# Side-chain swaps in a minibinder against a DUF1499 protein

The target was a bacterial DUF1499 domain-containing protein.

Target sequence: MKKVVLLSTLLIGLAGCSQGNQTMEDRTKKPCGDKPNCVSTQDTREQHNIAPFTLADGVSLSQIEAVILQQPRTKTAVKNDDYLRVEFTSKIMRFVDDLELKVEGNNLLVRSESRTGHSDFGVNRKRVDTLRAELTKAGLIE

Starting binder sequence: QTLDEIIAEALDDMDVEEIAKLLEELGMTPEQFARYMKKKFFDNPNYDGPDGRRIDAAAAAIAAQ

This is the structural model for those sequences.
Amino acid sequence: MKKVVLLSTLLIGLAGCSQGNQTMEDRTKKPCGDKPNCVSTQDTREQHNIAPFTLADGVSLSQIEAVILQQPRTKTAVKNDDYLRVEFTSKIMRFVDDLELKVEGNNLLVRSESRTGHSDFGVNRKRVDTLRAELTKAGLIE
Amino acid sequence: QTLDEIIAEALDDMDVEEIAKLLEELGMTPEQFARYMKKKFFDNPNYDGPDGRRIDAAAAAIAAQ
């Protein structure tokens, strides 16, 4: 069956992939690199910048995490009192992007970056736009 | 809608069979798709590293549809 061949092919391809893990440091305050595969609330350059997120009163990271995990192929890699990192895996290519969130007062610092490649086809910015819309709809940000 | 936007949506939501149909509609072969992906992701349409081979494997799976 063609789907069985696809599965075998994908498994072989995964053998060469270097995916990140639980030990990746919190990068929410670091600027993006130069590649067009990263967006951040803390980077001031237009091609990387995203508008700030302001938390509604009493919002927890667990509530935010629940909204994020509604998206397909997501996995929480790190979570503590004020920091959350969720891995997004693409459907066919199985490339991993990291979405990182940090609570700082009423602000939510947000960074989304691809682990590999030069261009992300705008996926990291689209992910943040989707997250903003869903958090707004859920009443979690102002 | 640009080609980049069409491809991004396909990668996010479509399975291999759906992408094969999309590429036919676009007049793009699976080989052309692989080269386009490698150019966009690695600035090299002939990229042959592990992630490039992953793109080639996906293109082969699309071609088998």
């Amino acid at each position: 069956m063609k789907k069985v061949v696809l599965l075998s092919t994908l498994l072989i391809g995964l053998a060469g992939c270097s995916q990140g893990n639980q030990t990746m440091e919190d990068r929410t305050k670091k600027p993006c690199g130069d590649k067009p595969n990263c967006v951040s609330t803390q980077d001031t350059r237009e091609q990387h910048n995203i508008a700030p997120f302001t938390l509604a009163d009493g919002v927890s990271l667990s509530q935010i995490e629940a909204v994020i995990l509604q998206q397909p192929r997501t996995k929480t890699a790190v979570k503590n009192d004020d920091y959350l990192r969720v891995e997004f895996t693409s459907k066919i290519m199985r490339f991993v992007d990291d979405l990182e969130l940090k609570v700082e007062g009423n602000n939510l610092l947000v960074r989304s970056e691809s682990r590999t490649g030069h261009s992300d086809f705008g996926v990291n910015r689209k992910r943040v736009d989707t997250l903003r819309a869903e958090l707004t709809k859920a009443g979690l940000i102002e | 809608q640009t080609l980049d936007e069409i491809i991004a949506e396909a990668l996010d939501d479509m399975d291999v069979e759906e992408i094969a149909k999309l590429l036919e509609e676009l007049g793009m072969t699976p080989e052309q798709f692989a080269r386009y992906m490698k150019k966009k992701f690695f600035d090299n349409p002939n990229y042959d590293g592990p992630d490039g081979r992953r793109i080639d494997a996906a293109a082969a799976a699309i071609a088998a549809q």

All structures and binding outcomes described here were computed, not measured.

## 1. M37V and A58L

With M37V in binder helix 3 and A58L in helix 4, predicted binding grew much stronger. M37 had rested against target M93 and F121, whereas the shorter valine only grazed F121. Position 58 exchanged packing on target M93 for I92, plausibly through leucine's longer reach, and binder D12 gained a backbone hydrogen bond with target K91. Neither swap could be credited alone, and both entered the parent sequence, the best design so far.

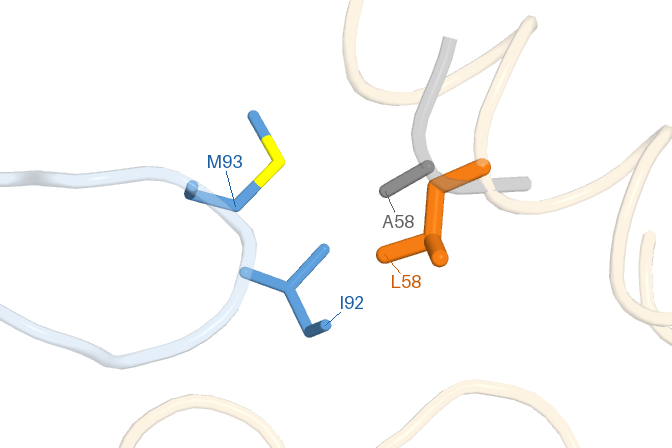
A58L beside target I92 and M93, with the old side chain gray, the new one orange and target residues blue. Dashes in these pictures mark polar contacts in a single prediction; the discussion ignores those that don't recur across predictions.

## 2. D15G

The D15G variant was predicted to bind less strongly than the parent sequence and was set aside. Both residues, in the loop after binder helix 1, only brushed target K91 and I92, so the contacts offered no explanation. Glycine may have made the loop too flexible.

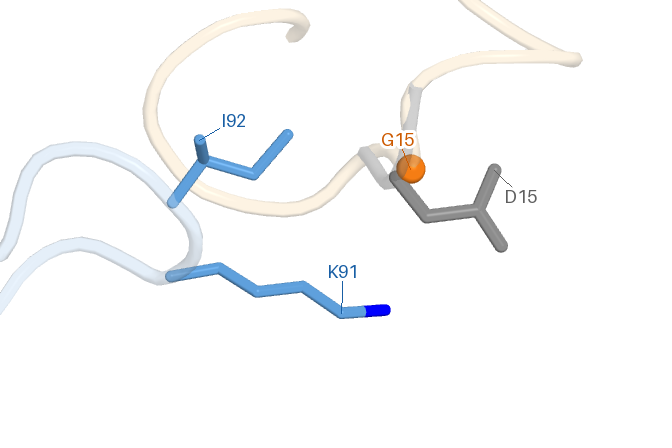
D15G near target K91 and I92.

## 3. M14D and V16I

Together, M14D in that loop and V16I in helix 2 decreased the computed affinity, and neither was kept. D14 formed a salt bridge with target K91, while position 16 lost its faint contact with target I92. Binder D12 and D13 also lost polar links to the target's R73 and K91 patch, which may have outweighed the new bridge.

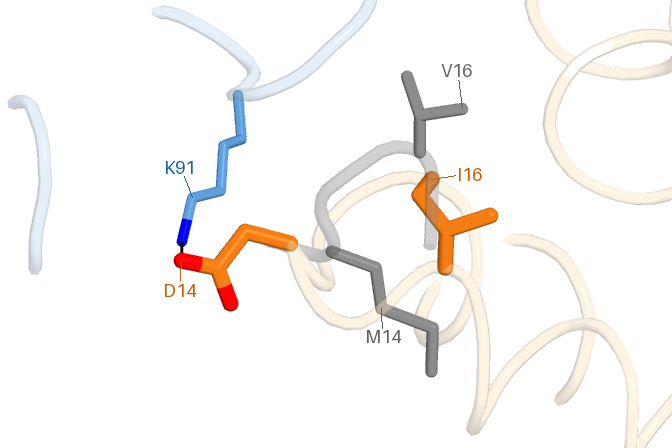
M14D and V16I with target K91.

## 4. F41M

Against the parent sequence, F41M won on predicted affinity by a wide margin and was adopted. In helix 3, methionine preserved the packing against target F95 and F121 and the backbone hydrogen bond with target H118. Binder L11 and V37 now also settled against F121, suggesting that a flexible side chain allowed a closer fit than the rigid ring.

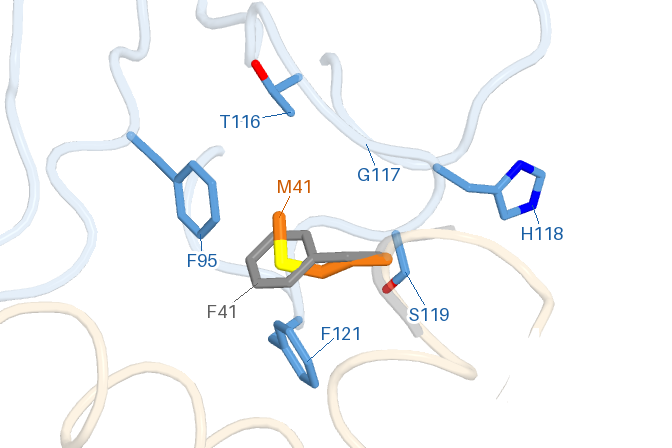
F41M among target F95, H118, F121 and their neighbors.

## 5. M14Y

When modeled, M14Y appeared to leave binding essentially unaffected, so the parent sequence stood. Like methionine, tyrosine at this loop position only skimmed target K91 and I92. A salt bridge between binder E9 and target K126 disappeared without evident cost.

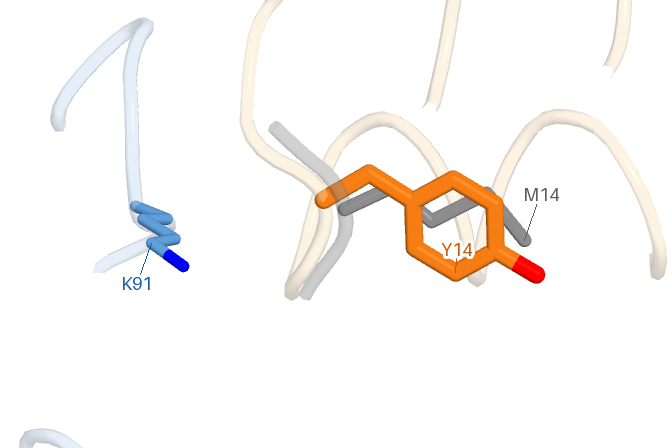
M14Y near target K91.

## 6. D13I

With D13I in helix 1, predicted binding strength shrank sharply, and the swap was rejected. Isoleucine made a backbone hydrogen bond to target K91 but could not replace aspartate's salt bridge with target R73. Losing that charge pair was a likely cause, although binder L11 and F42 also lost their packing on the target.

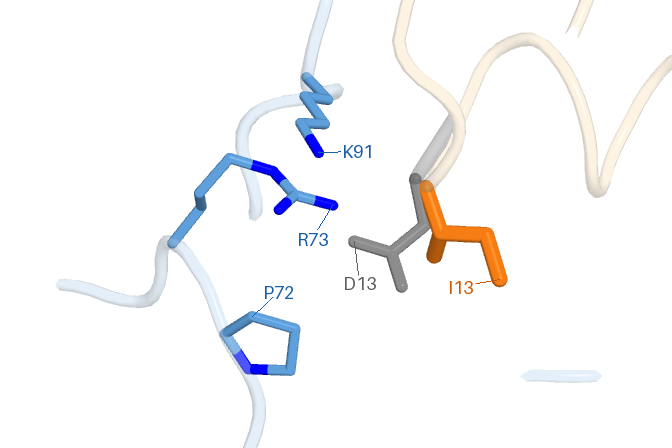
D13I with target P72, R73 and K91.

## 7. D51N

The D51N variant was expected to bind about as strongly as the parent sequence, which was retained. Either residue in helix 4 lay at the fringe of target M93, F95 and T116, where the negative charge apparently mattered little.

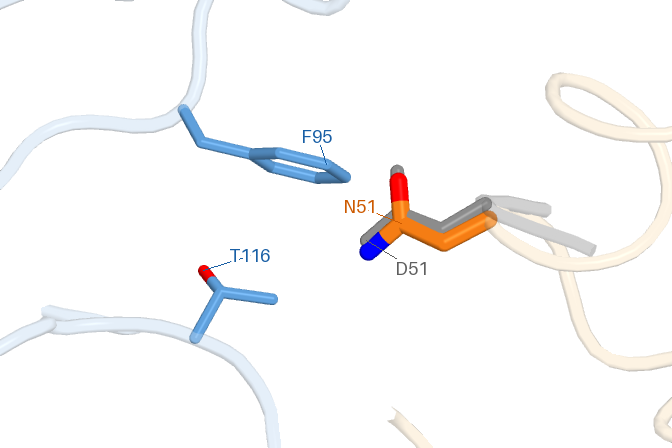
D51N near target F95 and T116.

## 8. D12Q and K40Y

Combining D12Q in helix 1 with K40Y in helix 3 lowered the modeled affinity, and the pair was not adopted. Q12 gave up a salt bridge with target R73 but reached target V123. Y40 kept lysine's backbone bond with target S119 and its packing on target F121, yet binder L11 and V37 lost their hold on that ring. This step alone could not apportion the loss.

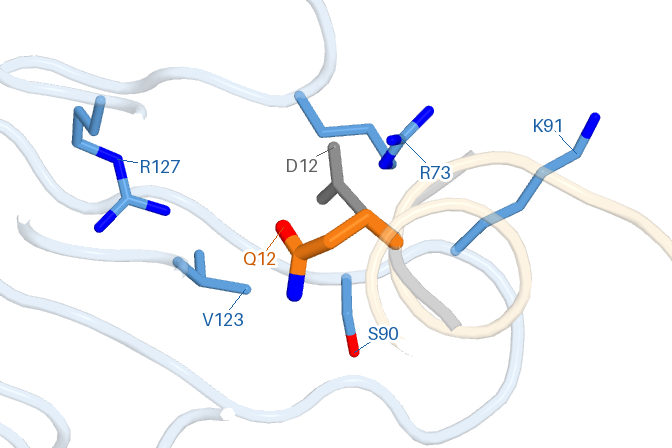
D12Q with target R73, K91, V123 and nearby residues.

## 9. L58E

L58E lost heavily to the parent sequence on predicted affinity and was discarded. Glutamate still lay against target I92 and M93, but placing a carboxylate on these nonpolar side chains probably carried a desolvation cost. The salt bridge from binder D12 to target R73 was also lost.

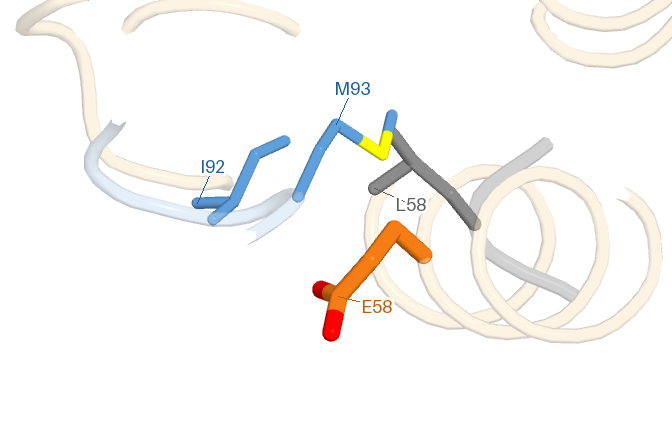
L58E beside target I92 and M93.

## 10. F42I

In the model, F42I in helix 3 appeared to impair binding, so phenylalanine stayed. Its ring had covered target T116 and G117, whereas isoleucine made only glancing contact with target H118. A broad, flat side chain seemed better suited to this target loop.

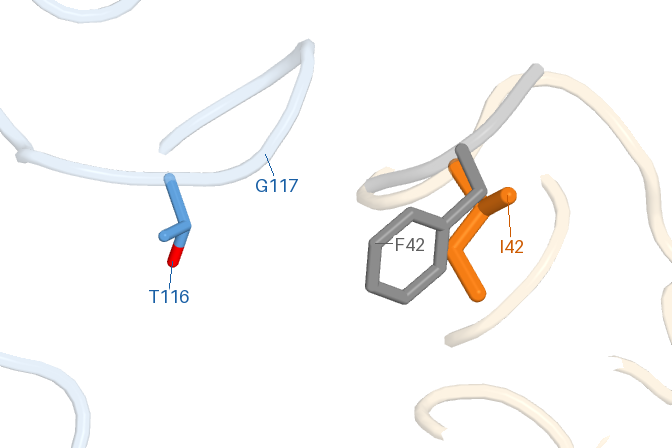
F42I with target T116 and G117.

## 11. D12Q

For D12Q alone, predicted binding strength grew, and the swap joined the parent sequence. Glutamine kept the backbone hydrogen bonds to target R73 and K91, and its new packing on target V123 apparently more than repaid the lost R73 salt bridge. By implication, K40Y had been the harmful swap in step 8, perhaps by crowding target F121.

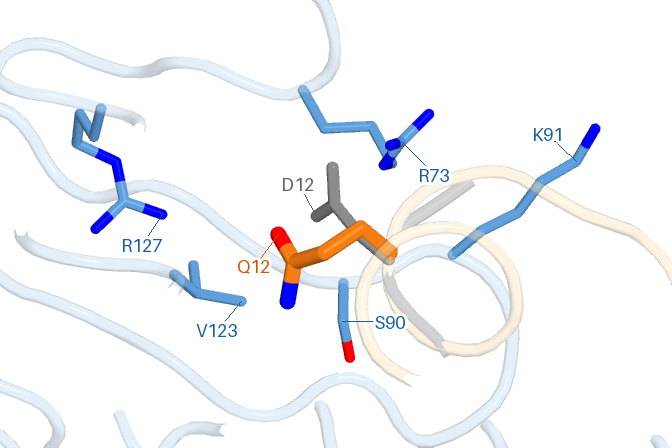
D12Q near target R73, K91 and V123, with the old binder superimposed on the new pose.

## 12. D4G and M41T

The variant carrying D4G and M41T was predicted to bind far less strongly than the parent sequence and was dropped. In helix 1, glycine surrendered most of D4's contact with target F121. T41 kept the backbone bond with target H118 but no longer packed against target F95 or F121. Threonine was probably too short, although the two effects were not separated.

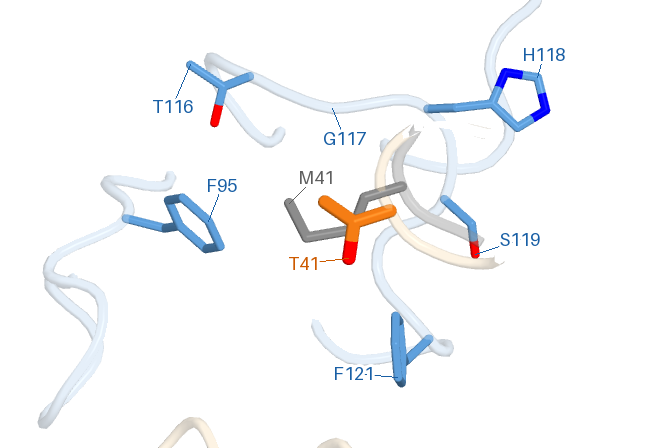
M41T among target F95, H118, F121 and their neighbors.

## 13. I7R and D51S

I7R with D51S greatly decreased the computed affinity, and neither was retained. The variant could not be placed reliably on the target, leaving its contacts unknown. Because I7 in helix 1 had packed against target F121, while position 51 had tolerated asparagine, the charged arginine was the likelier, though unproven, cause.

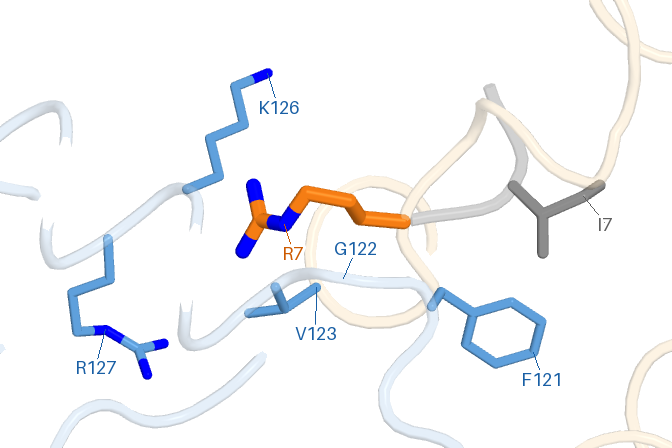
I7R near target F121, V123, K126 and R127, with the variant superimposed on the earlier design's pose.

## 14. E9R

E9R roughly tied with the parent sequence on predicted affinity and was not carried forward. The charge reversal in helix 1 removed the salt bridge with target K126, and arginine found no lasting partner. As in step 5, this bridge seemed dispensable.

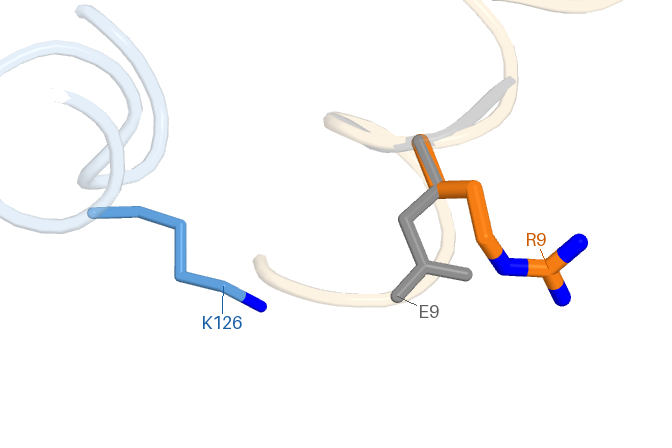
E9R with target K126.

## 15. D15Y and L58W

Modeled together, D15Y and L58W appeared to impair binding severely, and both were rejected. Y15 gained packing on target K91, and W58 occupied leucine's site against target I92 and M93. However, binder Q12 lost its backbone bond with K91, and binder Y36 its packing on target F121. Either bulky ring could have shifted the binder.

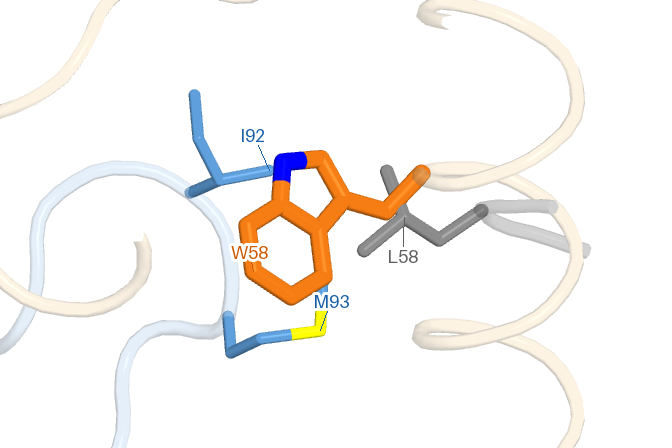
L58W beside target I92 and M93.

## 16. A8G

With A8G in helix 1, predicted binding strengthened, and the swap was kept. Alanine had pressed on target F121, whereas glycine only brushed F121 and V123. Binder M41 gained packing on target T116 and G117, although binder L58 lost that on target I92. Removing the methyl group may have let the target loop sit closer to M41, offsetting glycine's usual cost in a helix.

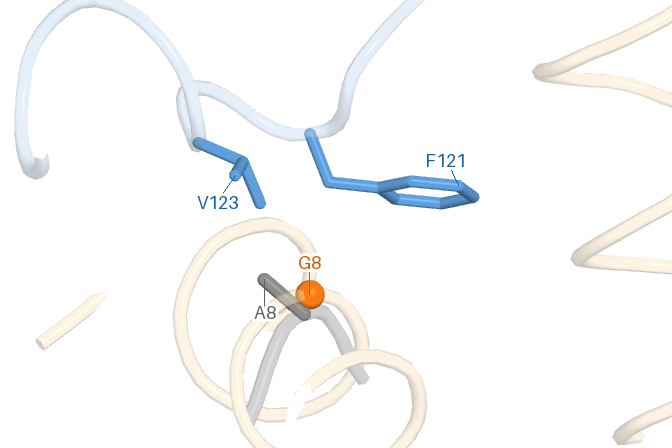
A8G near target F121 and V123.

## The resulting design and the target's preferences

The best design carried A8G, D12Q, M37V, F41M and A58L, and was predicted to bind far more strongly than the starting binder.

Final binder sequence: QTLDEIIGEALQDMDVEEIAKLLEELGMTPEQFARYVKKKMFDNPNYDGPDGRRIDALAAAIAAQ

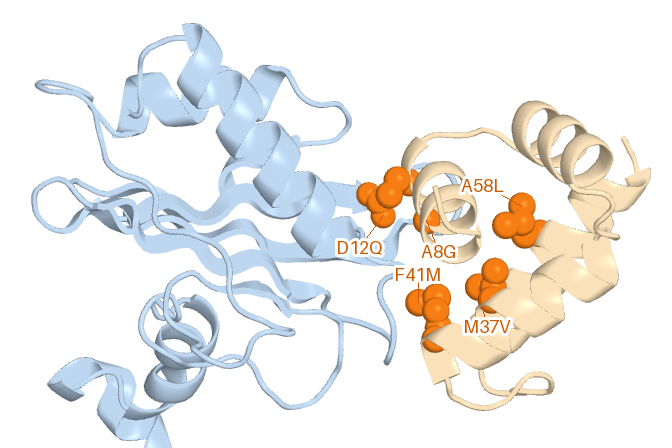
The final complex, with the target pale blue, the binder pale orange and side chains that differ from the start as orange spheres.

The predictions favored a binder that enclosed target F121 with positions 4, 7, 11, 36, 37, 40 and 41 without crowding it. Glycine was preferred to alanine at 8, and lysine to tyrosine at 40. Flexible methionine suited 41, where it also reached target F95, and an aromatic ring suited 42, against target T116. Target M93 was met by binder R54 and by a medium-sized hydrophobic residue at 58, although leucine's gain over alanine was seen only together with V37.

At the polar edge, the predictions favored aspartate at binder position 13 to pair with target R73, and glutamine at 12 to reach target V123. The charges at binder positions 9 and 51 appeared optional. They disfavored isoleucine at 13 or 42, glycine at 15 and a negative charge at 58. Arginine at 7, threonine at 41 and tryptophan at 58 also looked best avoided, though each was tested only alongside another swap.